A glutamate with aromatic rings for neighbours marks a mostly helical patch on our target, holo-[acyl-carrier-protein] synthase from Pseudobutyrivibrio. Facing it is an 81-residue minibinder.

Target sequence: MRGVLGVGIDLVSISEIKDLDERTKGAFVKQTYSEIEKEDAKSASNYYEFLAGRFAVKEAVYKAICGSFTDINFDFRRVETKRMSNGAPKFIQNEQLLKILKTIGATDVKISISNQGDLAIAIAELIS

Starting binder: LSRAEQLRLVDRLQARFDRIMRELYAIKDPAERRAAAERRLKAQQEAAADVVEQLTDEELKARALDIWLNAHLKIKEIGNQ

Computed backbone of the complex, before any changes:
């Protein structure tokens, strides 16, 4: 049996995240990100780049799960991460997500983020 | 705008999204479907942002943003099939 149950990848425009924050007068960011993610973004060298990267993580995880298991749905905004001392993202515990992962037989989710120019990209791998 | 008027804006936004999804599923050619999805996603996202700008009710703003986020995921997904 393979050790990868699903894969998700997502590209996010940094300027589009900024535009949405401004047009909604902060409502988009308030609704989409946890307090920890917002705090980490304020500490980052590029606020909107950080937010775009974490948005890409949310989408990549959603695609990895819901692209492979069509009867599962959840609010991808609740895929929340914190910044480790080495800069890497680590998932903040979420009971709904943990139950979903257990149901599909996933024991881990591997995340990588990269940025260039106006783009942030994230990949998520579901590990059995 | 009254809450009833704001609710109607949000309901129309949802109905617009539902129609877009039906139309995209009807396109059989993958290249045509991708092009249509990209165009319609941008238009739906602009419509959602415009609705949110008109809302003062916090619950209805959250619903409009939910519609925006679902359009982002679902239209993008169907365009890549």
């Amino acid at each position: 049996m393979r050790g990868v149950l699903g894969v998700g990848i997502d590209l996010v425009s940094i300027s589009e995240i900024k535009d949405l924050d401004e047009r909604t007068k902060g409502a988009f960011v308030k609704q989409t990100y946890s307090e920890i993610e917002k705090e980490d973004a304020k500490s980052a060298s590029n606020y909107y780049e950080f937010l775009a990267g974490r948005f890409a993580v949310k989408e990549a995880v959603y695609k990895a799960i819901c692209g492979s298991f069509t009867d599962i749905n959840f609010d991808f905004r609740r895929v929340e991460t914190k910044r480790m001392s080495n800069g890497a993202p680590k998932f903040i515990q979420n009971e709904q997500l943990l139950k979903i992962l257990k149901t599909i037989g996933a024991t881990d989710v591997k995340i990588s983020i990269s940025n260039q120019g106006d783009l942030a990209i994230a990949i998520a791998e579901l590990i059995s | 705008l009254s809450r009833a008027e704001q609710l109607r804006l949000v309901d129309r936004l949802q109905a617009r999204f539902d129609r877009i999804m039906r139309e995209l599923y009807a396109i059989k050619d993958p290249a045509e479907r991708r092009a249509a999805a990209e165009r319609r996603l941008k238009a739906q996202q602009e419509a959602a942002a415009d609705v949110v700008e008109q809302l003062t009710d916090e619950e209805l703003k959250a619903r409009a943003l939910d519609i925006w986020l679902n359009a982002h995921l679902k239209i993008k997904e169907i365009g890549n099939q």

The structures and effects described here are all model predictions, untested by experiment. Each design makes one mutation in the incumbent, the best binder so far.

## Design 1: D66A

Q: Binder Asp66 hydrogen-bonds to target Gln31 and forms a salt bridge with Arg77. Does D66A strengthen predicted binding?

A: No, it roughly matches the start. Ala66 makes no lasting contact, but binder Glu58 pairs with target Lys30, which may compensate. Asp66 stays.

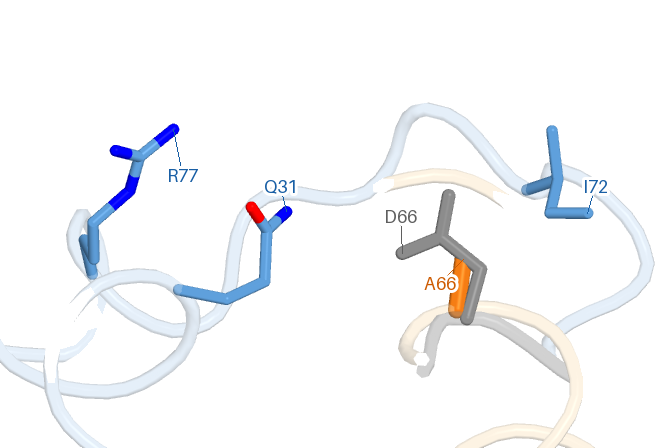
D66A near Gln31, Ile72 and Arg77, with the old side chain gray, the new one orange and target residues blue. The close-ups each come from a single predicted structure, whose polar contacts are dashed; the description keeps to bonds found in a majority of the models.

## Design 2: L65Y

Q: Binder Leu65 nestles against target Ala27, Phe28 and Gln31. Does L65Y lose or gain affinity?

A: It loses a great deal of predicted affinity. No reliable binding arrangement emerges, perhaps because a rigid ring fits poorly where branched leucine sits.

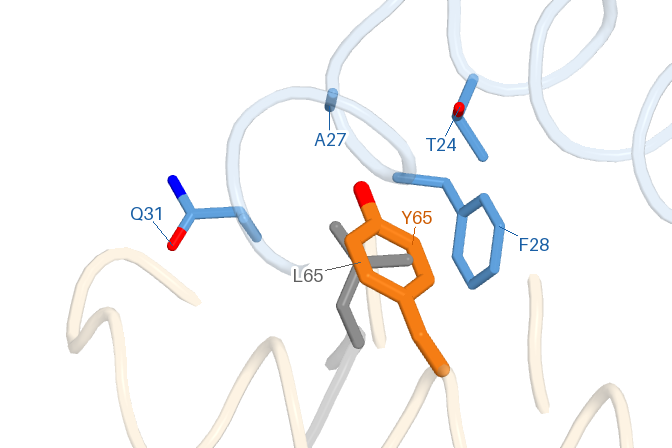
L65Y with target Thr24, Ala27, Phe28 and Gln31.

## Design 3: W68Y

Q: Binder Trp68 lies against target Leu20, Phe28 and Phe55. What would you anticipate from W68Y?

A: Essentially no predicted change. Tyr68 keeps only the Leu20 contact, suggesting that tryptophan's wider reach adds little. The incumbent stands.

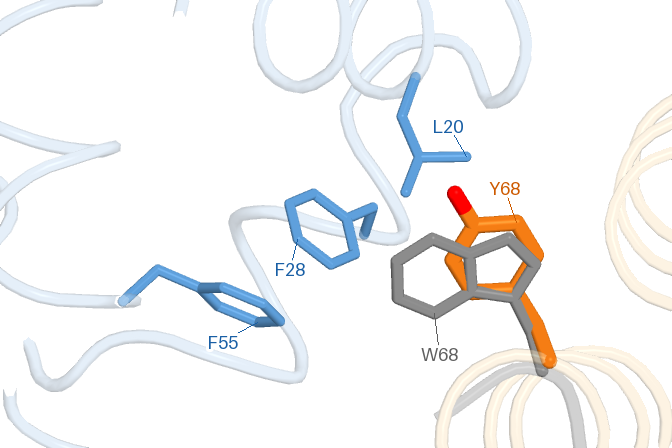
W68Y with target Leu20, Phe28 and Phe55.

## Design 4: L65H

Q: True or false: L65H, replacing the leucine against target Ala27, Phe28 and Gln31, would cost some binding.

A: True, predicted binding falls sharply. The binder's placement becomes uncertain; a polar ring probably suits this greasy spot poorly.

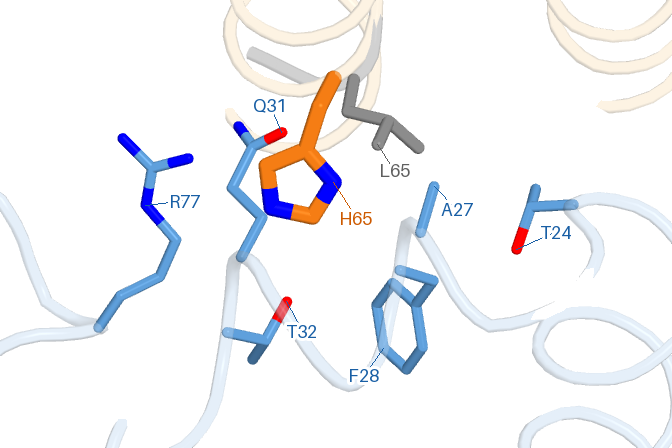
L65H laid onto the earlier design's pose, with target Ala27, Phe28 and Gln31.

## Design 5: K74Q

Q: Binder Lys74 only grazes target Tyr62. What's the binding verdict on K74Q?

A: Indifferent: no real predicted change. Gln74 has no steady partner, so the position seems peripheral. Lys74 stays.

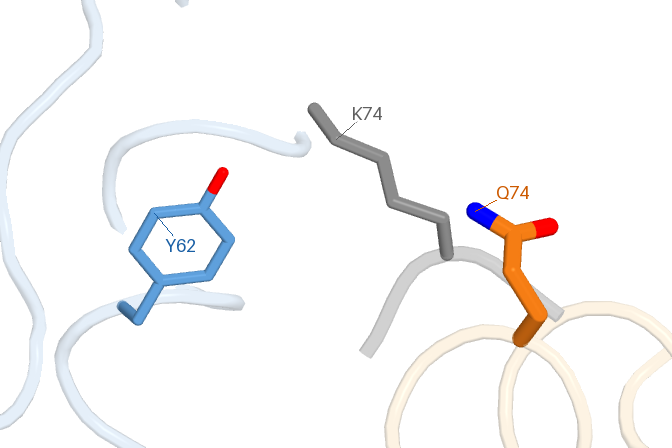
K74Q beside target Tyr62.

## Design 6: V52S

Q: Val52, on the binder's second helix, rests on target Thr24. Does V52S bring stronger binding?

A: No, predicted binding weakens. The complex cannot be placed with confidence, possibly because small, polar serine removes a nonpolar support.

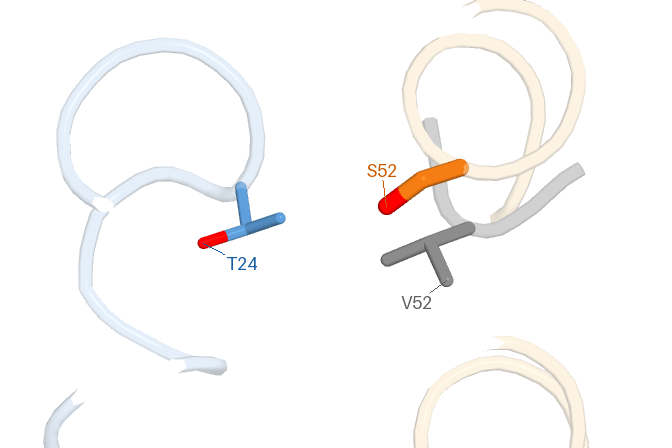
V52S beside target Thr24.

## Design 7: H72R

Q: His72, on the binder's third helix, touches target Phe55 and hydrogen-bonds to Glu59, the glutamate among the rings. Does H72R lose or gain affinity?

A: It gains a great deal of predicted affinity and becomes the incumbent. Arg72 still lies against Phe55 and forms salt bridges with target Glu16 and Glu59, while binder Gln45 adds a hydrogen bond to Glu16. A long, positive side chain likely suits the span between these acids.

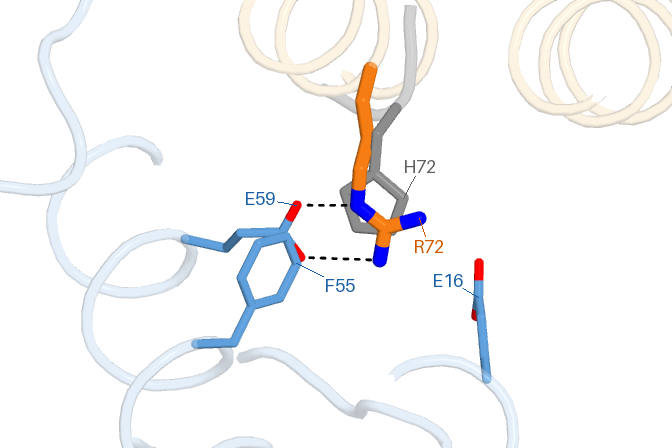
H72R with target Glu16, Phe55 and Glu59.

## Design 8: E58R

Q: Binder Glu58 forms a salt bridge with target Lys30. What would you expect from E58R?

A: A decline in predicted binding. Arg58 finds no steady partner, and reversing the charge presumably trades attraction for repulsion.

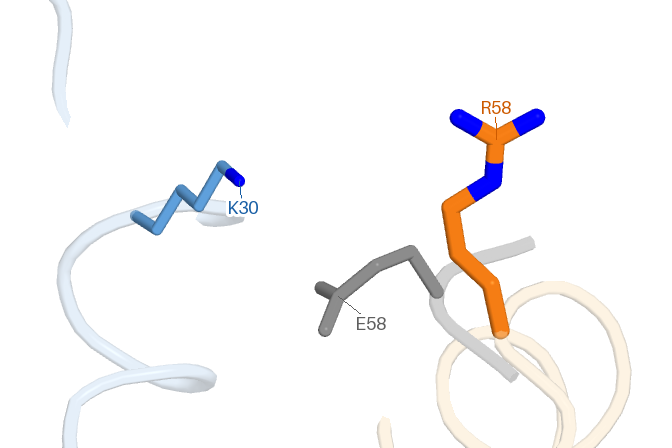
E58R beside target Lys30.

## Design 9: A49I

Q: Ala49, on the binder's second helix, touches target Arg23. True or false: A49I would cost some binding.

A: False; predicted binding improves, making this the incumbent. Ile49 reaches target Leu20 as well as Arg23, and binder Gln45 trades its Glu16 bond for contact with Leu20. The added nonpolar packing apparently outweighs the salt bridges that binder Asp50 and Glu53 lose with Arg23.

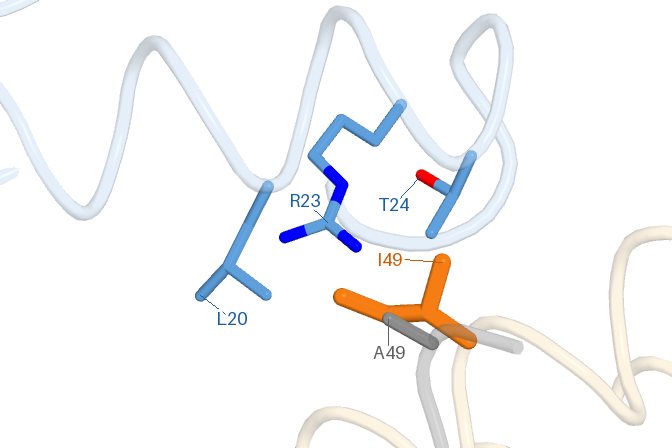
A49I with target Leu20, Arg23 and Thr24.

## Design 10: N70G

Q: Binder Asn70 hydrogen-bonds to the backbone of target Phe74, in a loop. What's the verdict on N70G?

A: Unfavorable: much weaker predicted binding. That bond disappears, as does binder Asp66's hold on target Gln31. Flexible glycine may also loosen the third helix.

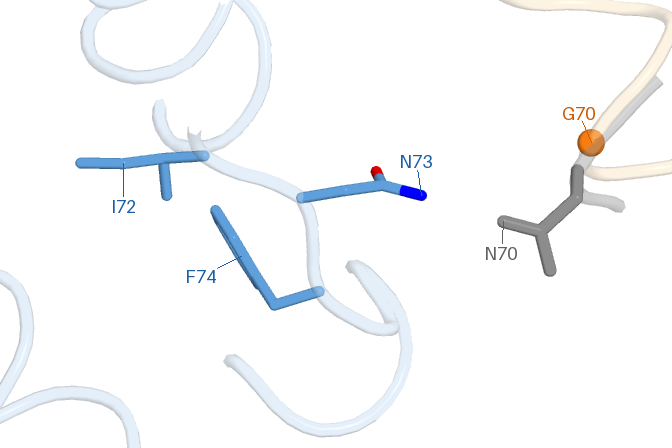
N70G with target Ile72, Asn73 and Phe74.

## Design 11: N70D

Q: Does N70D, replacing the same asparagine bonded to target Phe74, bring stronger binding?

A: No, predicted binding weakens greatly. Asp70 makes no lasting contact, and binder Asp66 again lets go of target Gln31. Aspartate resembles asparagine in shape, so its charge or its lack of a side-chain hydrogen-bond donor may be responsible.

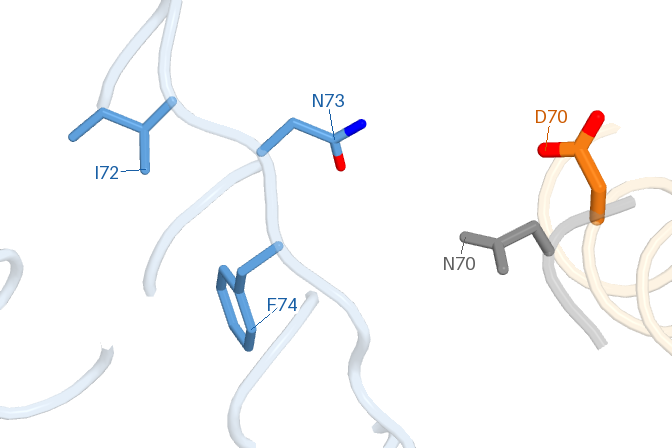
N70D with target Ile72, Asn73 and Phe74.

## Design 12: L65W

Q: Binder Leu65 still meets target Ala27, Phe28 and Gln31. Does L65W lose or gain affinity?

A: It is predicted to lose heavily. Trp65 keeps Phe28 and Gln31 but leaves Ala27, and the binder shifts, bringing its Asp66 near the like-charged target Asp75. The bulky ring probably forces the move.

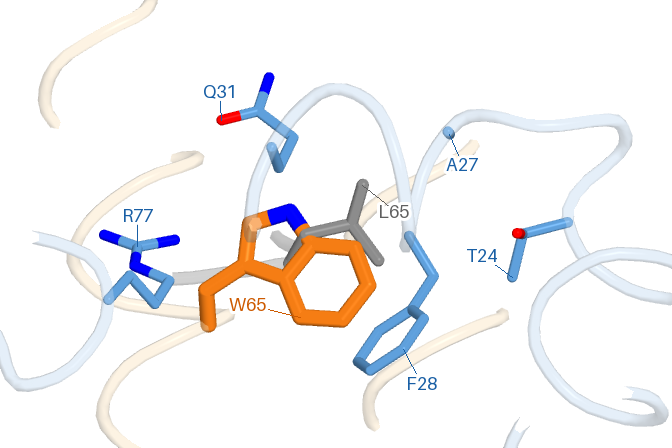
L65W with target Ala27, Phe28 and Gln31.

## Design 13: I49V

Q: Binder Ile49 leans on target Leu20 and Arg23. What would you anticipate from I49V?

A: Essentially no predicted change. Val49 touches only Arg23, while binder Gln45 regains its hydrogen bond to target Glu16, perhaps offsetting the shorter reach. Ile49 stays.

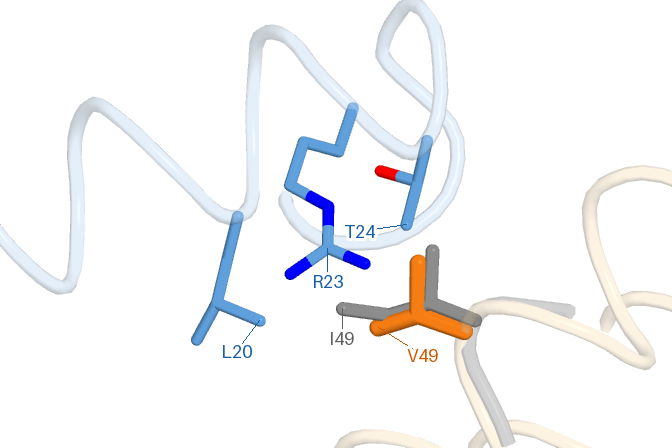
I49V with target Leu20, Arg23 and Thr24.

## Design 14: R72H

Q: Binder Arg72 bridges target Glu16 and Glu59 and touches Phe55. True or false: R72H would cost some binding.

A: True, and the predicted loss is large. His72 offers just a hydrogen bond to Glu59, supporting the idea that charge and reach matter here.

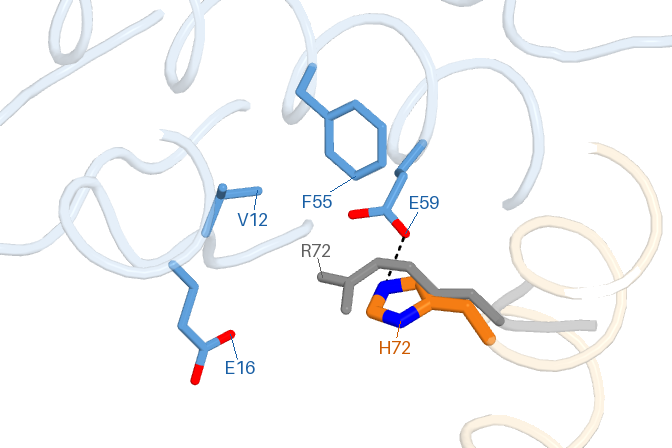
R72H with target Val12, Glu16, Phe55 and Glu59.

## Design 15: A62T

Q: Binder Ala62 lightly brushes target Gln31. What's the verdict on A62T?

A: Unfavorable: weaker predicted binding. Thr62 touches and hydrogen-bonds to Gln31, while binder Lys61 and Asp66 lose some packing. The contacts don't clearly explain the result, though threonine is generally less comfortable in a helix than alanine.

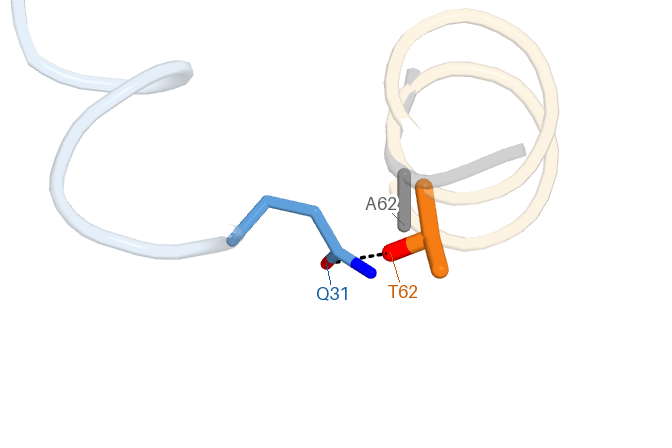
A62T beside target Gln31.

## Design 16: W68Y

Q: In the current incumbent, Trp68 only skims target Leu20. Does W68Y bring stronger binding?

A: Yes, predicted binding strengthens, and this becomes the incumbent. Tyr68 settles against target Leu20 and Phe28, although binder Lys61 leaves target Ala27 and binder Asn70 loses its backbone bond. The same mutation is neutral in design 3, so Arg72 and Ile49 may have changed which ring fits best.

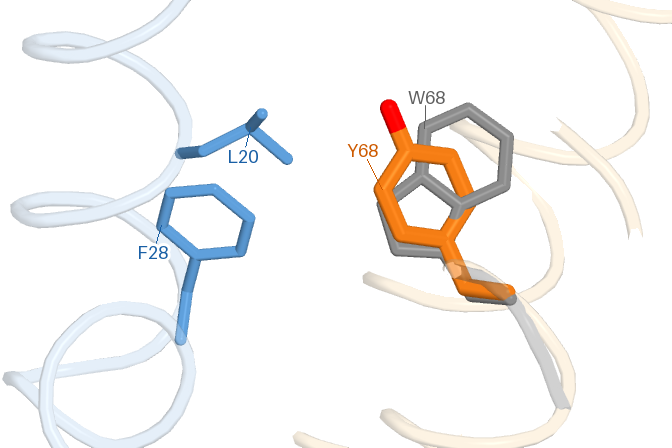
W68Y with target Leu20 and Phe28.

## Design 17: L65F

Q: Binder Leu65 remains against target Ala27, Phe28 and Gln31. What would you expect from L65F?

A: A steep decline in predicted binding. Phe65 keeps those contacts and adds target Thr24, but binder Val52 loses Thr24 and binder Glu58 parts from target Lys30. Even a nonpolar ring seems to crowd out its neighbours.

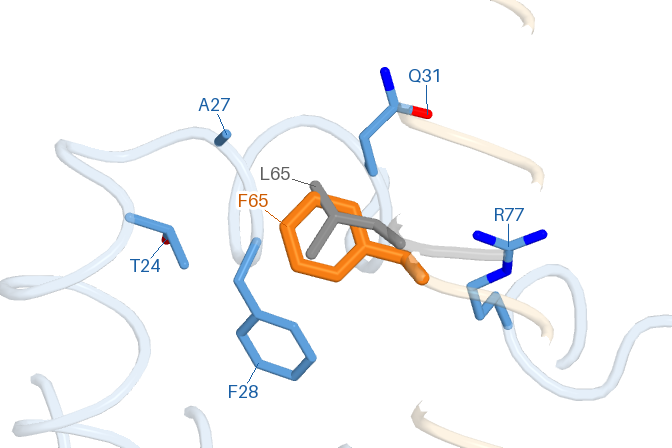
L65F with target Thr24, Ala27, Phe28 and Gln31.

## What this target wants

The best binder is design 16, which carries A49I, W68Y and H72R and is predicted to bind far better than the start.

Final binder: LSRAEQLRLVDRLQARFDRIMRELYAIKDPAERRAAAERRLKAQQEAAIDVVEQLTDEELKARALDIYLNARLKIKEIGNQ

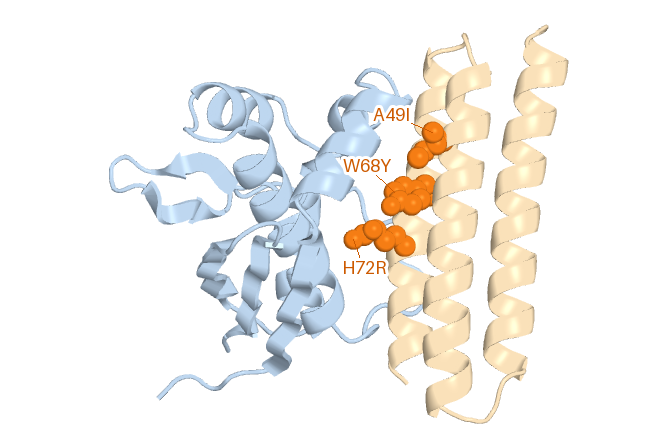
The final complex, with the target pale blue, the binder pale orange and side chains that differ from the start as orange spheres.

The predictions favor an interface carried mainly by the binder's third helix. Position 72 wants a long, positive arginine between target Glu16 and Glu59. Position 65 wants leucine against target Ala27, Phe28 and Gln31. Position 70 prefers asparagine, though its backbone bond is absent from the final model and so is unlikely to be the whole reason.

Around these, the models favor tyrosine at 68 once Arg72 and Ile49 are present, and glutamate at 58 opposite target Lys30. The second helix does best with branched nonpolar side chains: isoleucine or valine at 49, and valine at 52. Binder positions 66 and 74 tolerate the mutations tried.

The predictions argue against rings at 65, glycine or aspartate at 70, histidine at 72, arginine at 58, serine at 52 and threonine at 62. As Thr62 and Phe65 suggest, a side chain can touch more of this target and still lower predicted affinity.